A phenylalanine stands on a helix of the target, with acidic side chains and a patch of leucines and prolines close by. It marks the binding site on the uncharacterized 14.6 kDa protein in the sodA1 3' region of Leptolyngbya boryana, and the binder is an 81-residue minibinder. Every structure and outcome described here is computed rather than measured.

The target sequence is: MQTLAQMDILVVDDDPDTRDLLRFMLEDEGAIVTVAPNAKEALSLLERELPKLLVSDVAMPEMDGFELIGRVRELPKGETLPAIALTAYAREEDRQAALRSGFNDYLTKPVDPLELIRLVQQYCLAFPPDA

The starting design is: STVRITVRFEGDDPEQLRQAVEWILRIARRLGLDVEVRVEGDTVTIEVRGLSPRQAKAIAAYVRIMARYLGLEVRVEVETD

Modelled complex:
Amino acid sequence: MQTLAQMDILVVDDDPDTRDLLRFMLEDEGAIVTVAPNAKEALSLLERELPKLLVSDVAMPEMDGFELIGRVRELPKGETLPAIALTAYAREEDRQAALRSGFNDYLTKPVDPLELIRLVQQYCLAFPPDA
Amino acid sequence: STVRITVRFEGDDPEQLRQAVEWILRIARRLGLDVEVRVEGDTVTIEVRGLSPRQAKAIAAYVRIMARYLGLEVRVEVETD
Repeated sequence: MQTLAQMDILVVDDDPDTRDLLRFMLEDEGAIVTVAPNAKEALSLLERELPKLLVSDVAMPEMDGFELIGRVRELPKGETLPAIALTAYAREEDRQAALRSGFNDYLTKPVDPLELIRLVQQYCLAFPPDA
Repeated sequence: STVRITVRFEGDDPEQLRQAVEWILRIARRLGLDVEVRVEGDTVTIEVRGLSPRQAKAIAAYVRIMARYLGLEVRVEVETD
């Protein structure tokens, strides 16, 4: 069943295994997935065209996910882009930090692919694909 | 249905081994794949059959991620059917 059909999703993570896994799981649900190995490449892609959903690791070298989301929120129409953080920390303080930085939600690493799909589906129901 | 993966987890913590098996079984079930699990001492062997090459790449990636998180030793073998 293809619950994410035609949904453009950008996945940002510096771990190639995480990029491979998340791309496959989301594409298996029908999504159109673009991957970026770092925040700089992610910003280059985002400045050209916004996806329907951003999924980004927080802990990345050089520019981390908090700085990335801050830059995204300054882009035209970027202030409303749904964004999910991937974080190693599950404490309430970490959740609040992700939300204050501009993310809409978060998942703890290692990412459970089924929990990821469920959460992504929730955001995609709020932003159905264009006709 | 051209590929099978054999995954061998080894570790001294039975709860971490059980967790790894549970996570792989959940993903394999979601994908409709045939799975066989064998437990021999501190080694758990999981064989997944009927995978496309794309599915095999994704399962291998998930296995490596989980082994790193759980502190398990892992070997992954991929064979054509």

The binder meets the target with two helices. Its L31, R54, Q55 and A58 gather around that phenylalanine, F24, while its I27, Y62, I65 and Y69 cover the patch formed by target L21, P110, P113 and L114. Binder arginines form salt bridges with target D15, D17, E27, E29 and D112.

What happens when the binder takes Q19A in its first helix and M66I in its second?

The predicted effect is positive, and this variant becomes the running best. Position 19 makes no lasting contact with the target as either glutamine or alanine. M66 makes none either, but I66 rests against target P110. A branched side chain, less flexible than methionine, may settle more readily on the proline ring, although the swaps come together and neither can claim the gain alone.

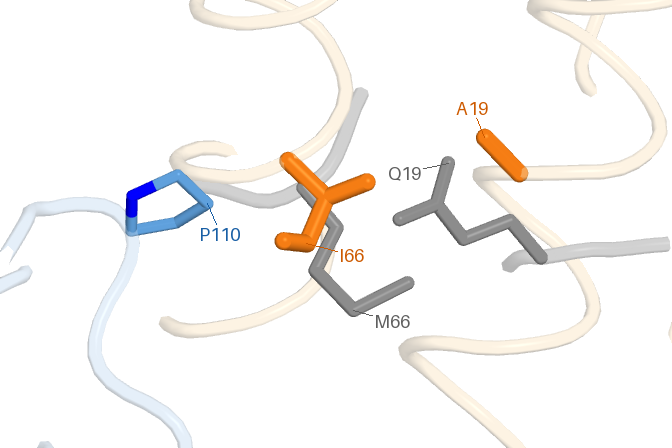
M66I and Q19A are shown with target P110, with old side chains in gray, new ones in orange and target residues in blue. Only one of the repeated predictions is pictured each time, with dashes for its possible hydrogen bonds; only those that persist from model to model count as bonds in the text.

How does the design respond to Y62I, in the middle of the second helix?

It scores far below the running best, so the tyrosine stays. Binder Y62 lies against target L21 and P113 and forms a hydrogen bond to the backbone of V111, whereas isoleucine keeps only L21. Elsewhere, binder I27 parts from target M25 and binder I66 from P110, and new contacts by binder W23, K57 and A61 do not compensate. Isoleucine is hydrophobic, but it probably lacks the length and broad face that let an aromatic ring span this part of the site.

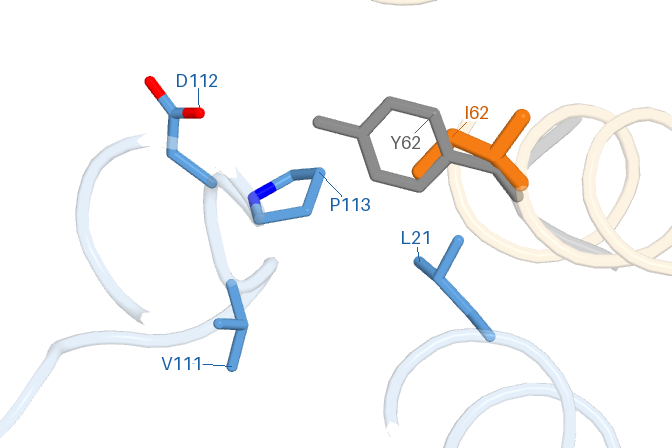
Y62I is shown with target L21, V111, D112 and P113.

What do Q16R and A19Q in the first helix do alongside T80E in the fourth strand?

The predicted effect is neutral, and the swaps are not kept. None of these positions engages the target steadily, before or after. The contacts of binder I27 with target M25 and binder I66 with P110 disappear at no clear cost, which suggests that neither is essential.

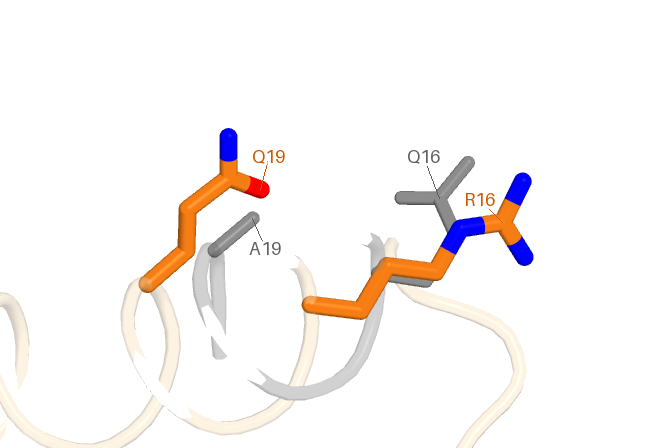
Q16R and A19Q are shown, with no target residue near enough to draw.

What about A19Y, which puts a large ring on the first helix?

This variant scores level with the running best, and alanine remains. Binder R26 gains some packing against target D112, but the tyrosine, like the alanine, finds no steady partner on the target. Side-chain size seems to matter little at this position.

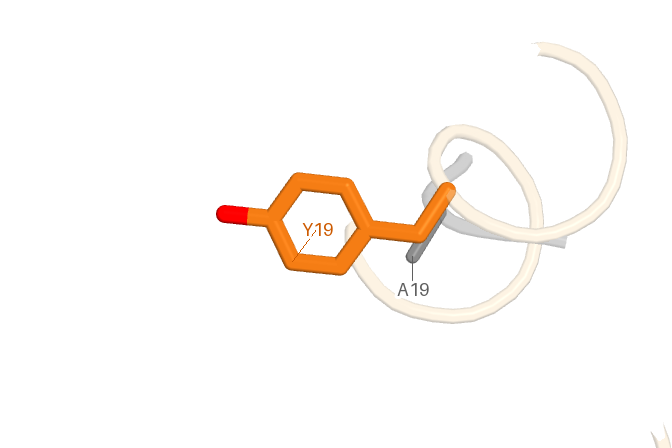
A19Y is shown, with no target residue within drawing distance.

How do R30Y and A60R in the helices fare together with V7I and V78I in the first and fourth strands?

They score above the running best, and all four are carried forward. Binder R30 forms a salt bridge with target E29 and touches L114. Y30 holds on to E29 through a hydrogen bond and lays its ring against P113, L114 and I117. Meanwhile binder I27 loses target M25, and binder Y62 loses P113.

Tyrosine plausibly suits this spot because it offers a ring to the hydrophobic patch and a hydroxyl to the acid beside it. The other three positions stay out of steady contact, but they could help by stabilizing the binder's own fold, so the gain belongs to the set.

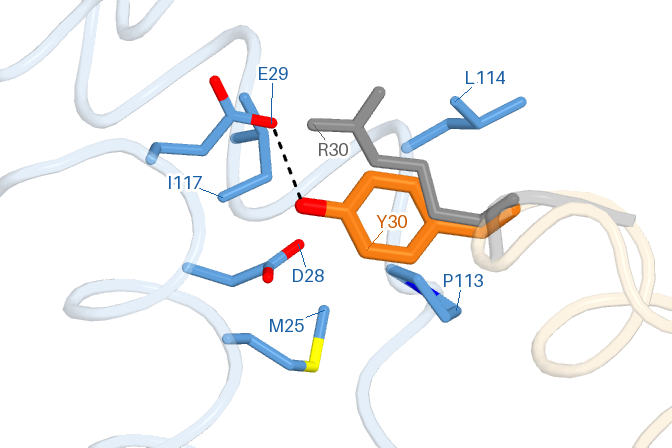
R30Y is shown with target M25, D28, E29, P113, L114 and I117.

What comes of T6R, T45K and E79T, in the first, third and fourth strands?

The prediction hardly moves, and the running best stands. These swaps make the binder more positively charged, which might seem to suit an acidic site. However, neither the old nor the new side chains have a lasting contact with the target, so the added charge finds no direct partner there.

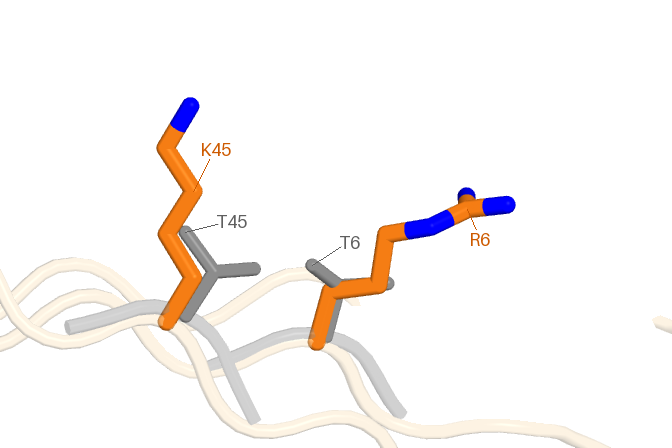
T6R and T45K are shown, with no target residue close enough to include.

What does the design make of A61S in the second helix?

It scores about the same, and the swap is left behind. Binder A61 sits against target D17, and serine keeps that contact while adding a hydrogen bond to it. Binder Y69 also gains packing and a hydrogen bond with target K109, and binder Y62 leans on V111. Polar groups must give up water to pair with each other, which may be why the extra bonds bring no predicted advantage.

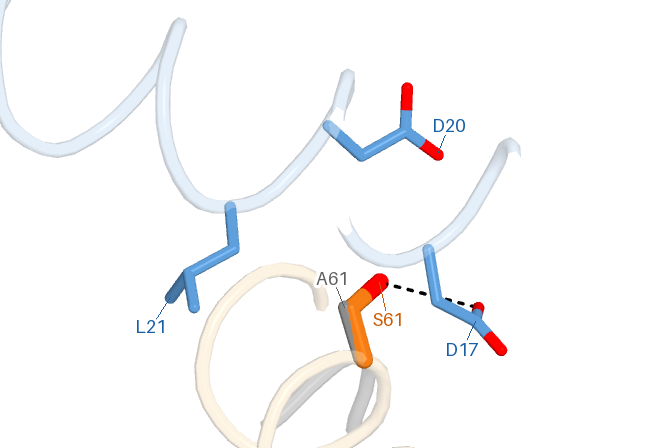
A61S is shown with target D17, D20 and L21.

What if Y62W in the second helix joins A19Q and the third-strand swap V48I?

There is no clear predicted change, so the running best is retained. At this stage binder Y62 touches target L21 and bonds to the V111 backbone. Tryptophan gives up that hydrogen bond but spreads across L21, P110, V111 and P113. Set beside the isoleucine result, this suggests that a large aromatic surface matters more here than the bond itself.

Positions 19 and 48 remain out of contact. Binder R26 and I27 reach target L114, and R26 pairs with E115, while binder W23 lets go of D112 and binder I66 of P110.

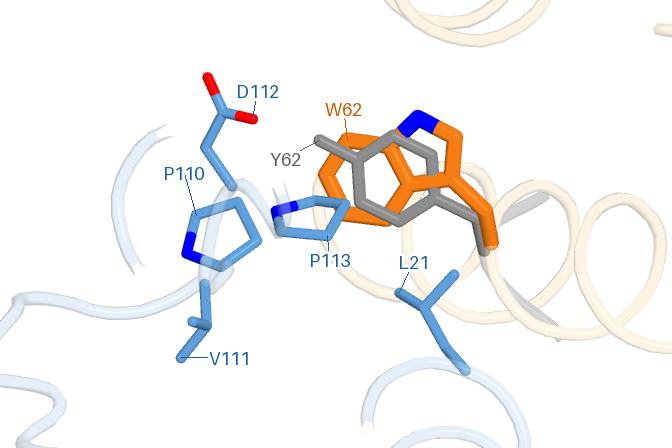
Y62W is shown with target L21, P110, V111, D112 and P113.

And if A19Q and Y62W come with Y69F, farther along the second helix?

This variant also ties with the running best and is not adopted. Binder W62 again trades the backbone hydrogen bond for wider coverage, now including target D112. F69 keeps the tyrosine's contact with target P110 and adds K109, so the hydroxyl at 69 appears dispensable, and Q19 still has no partner. Binder R26 gains target L114 but comes near R118, a like charge, and binder W23 and I66 lose the same contacts as before. These gains and losses may simply cancel.

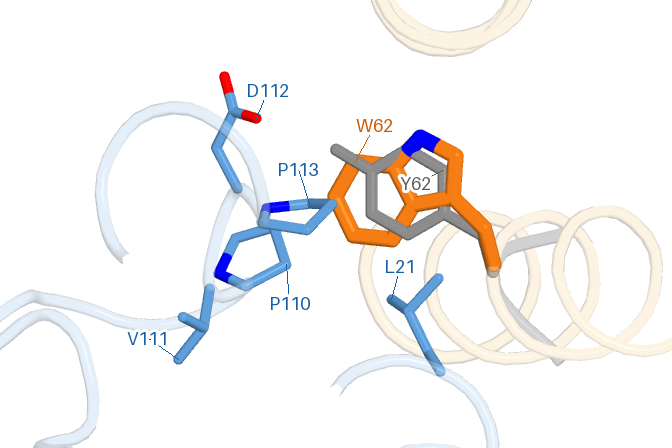
Y62W appears beside target L21, P110, V111, D112 and P113.

How do Y62W and Y69F behave with the strand swap T80E?

The predicted effect is again neutral, and nothing is carried forward. Binder W62 covers target L21, V111 and P113 without the tyrosine's hydrogen bond, F69 stays on P110, and position 80 remains free of the target. The first helix gains contacts with target M25 and L114, while binder W23 and I66 both slip off P110. The packing seems to be redistributed with little net change.

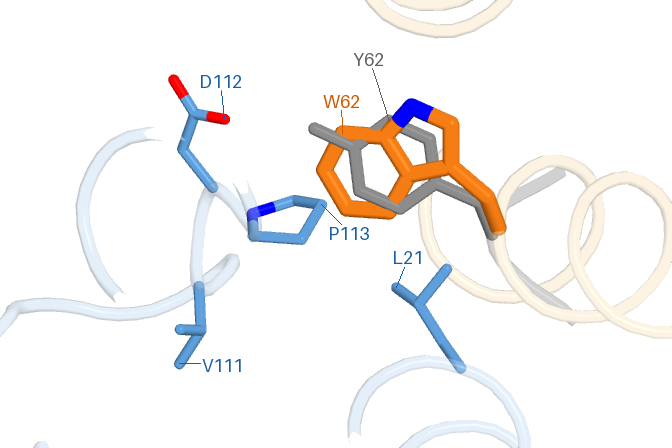
Y62W is shown with target L21, V111, D112 and P113.

What results from combining A19Q, V48I, Y62W and Y69F?

The variant scores slightly above the running best and replaces it. Binder W62 loses the hydrogen bond but stretches from target L21 across P110, V111, D112 and P113, while F69 takes the tyrosine's place on P110. Binder R26 and I27 gain target L114, and I27 regains M25, as binder W23 leaves D112 and binder I66 leaves P110.

Neither Q19 nor I48 contacts the target steadily. Since the variants lacking either V48I or Y69F are neutral and have similar interfaces, the small gain belongs to the combination, and the contacts do not clearly explain it.

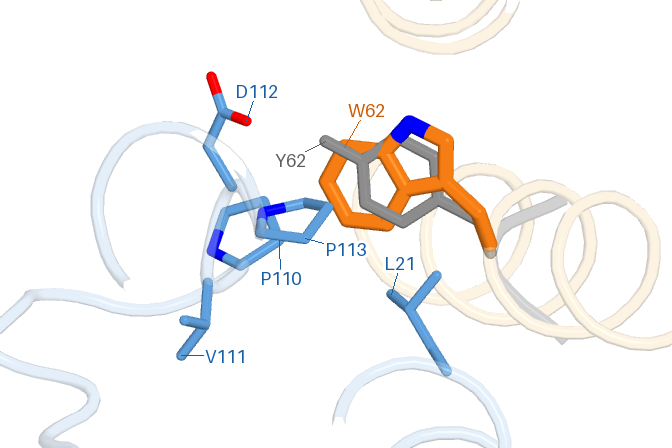
Y62W is drawn among target L21, P110, V111, D112 and P113.

What follows when Y30R and F69Y restore two starting residues in the helices, together with T80E?

The predicted effect is negative, and the running best is unchanged. Binder Y30 lies against target M25 and L114 and hydrogen-bonds to E29. Arginine keeps only L114, does not recover its original salt bridge with E29, and sits close to the positive charge of target R118. Binder R26 and I27 also lose hydrophobic contacts, though new interactions appear, including a hydrogen bond from binder S52 to target D28.

Position 69 touches target P110 with either ring, and position 80 stays out of contact. Y30R is therefore the likeliest cause, although it is not tested alone.

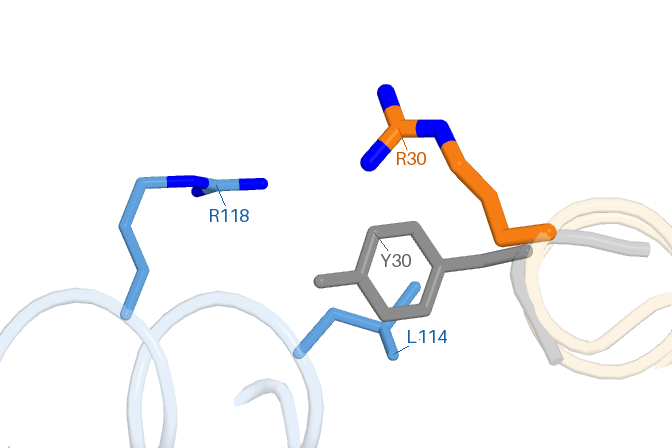
Y30R is shown with target L114 and R118, with the old binder laid onto the new pose.

Where does K57Y, in the second helix, leave the design?

It scores on a par with the running best, and lysine is kept. Binder K57 only grazes target D20, and tyrosine makes no steady contact at all. Binder Y30 picks up target I117 while binder W62 drops P110. A ring apparently adds little at the fringe of the site, where it finds no surface to rest on.

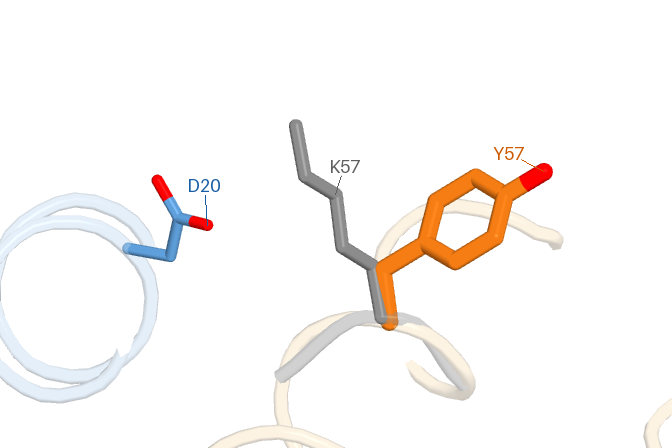
K57Y is shown with target D20.

What is the effect of L31F and A61V, which enlarge one side chain on each helix?

The pair scores below the running best and is dropped. Binder F31 touches target F24 just as leucine does. Binder A61 contacts target D17 and L21, but valine keeps only D17. The first helix also rearranges its contacts: R26 and I27 lose target L114 and I27 loses M25, while binder W23, R29 and Y30 gain D112, L114 and P113, respectively. Extra bulk may disturb a close fit, but either swap could be responsible.

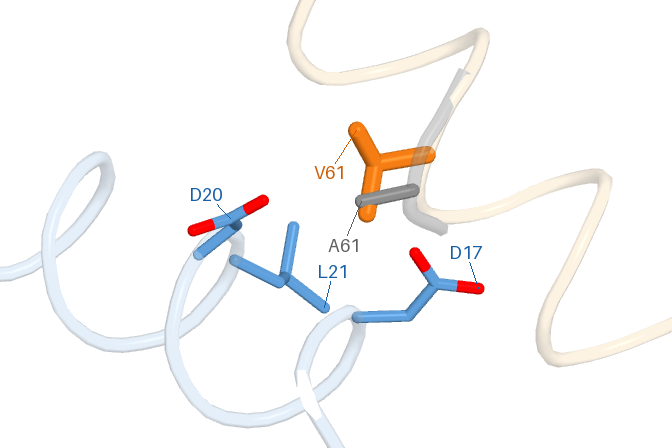
A61V is shown with target D17, D20 and L21.

Which design comes out best overall?

It is the variant that adds A19Q, V48I, Y62W and Y69F to the earlier gains. It scores far above the start, and its interface is predicted with confidence. With position 19 back to glutamine, its net swaps are V7I, R30Y, V48I, A60R, Y62W, M66I, Y69F and V78I.

Its sequence is: STVRITIRFEGDDPEQLRQAVEWILRIARYLGLDVEVRVEGDTVTIEIRGLSPRQAKAIRAWVRIIARFLGLEVRVEIETD

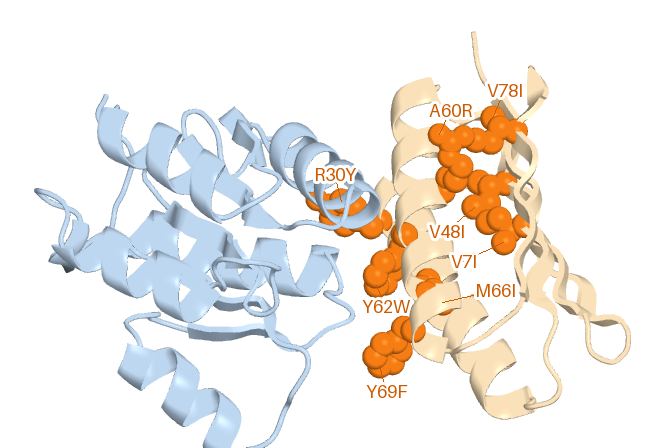
The whole final complex is shown with the target in pale blue, the binder in pale orange and the side chains that differ from the start as orange spheres.

What does this target want from a binder?

The predictions favor a large aromatic residue at binder position 62, either tyrosine or tryptophan, reaching from target L21 to the stretch around V111. They also favor designs with tyrosine at 30, where the ring meets target M25 and L114 and the hydroxyl can reach E29. Either phenylalanine or tyrosine at 69 covers target P110, and a small residue, alanine or serine, fits at 61 beside target D17.

The rest of the modelled interface comes largely from residues that are never varied. Binder W23 and I27 extend the hydrophobic cover, I65 lies on target D17 and T18, and L31, R54, Q55 and A58 surround target F24. Binder arginines 26, 54, 64 and 68 pair with the target's acids.

The predictions argue most strongly against isoleucine at 62 and, with less certainty, against returning to arginine at 30 or enlarging 31 and 61 together. They show no clear reward for an extra hydrogen bond at 61, a ring at 19 or 57, or added charge on the strands.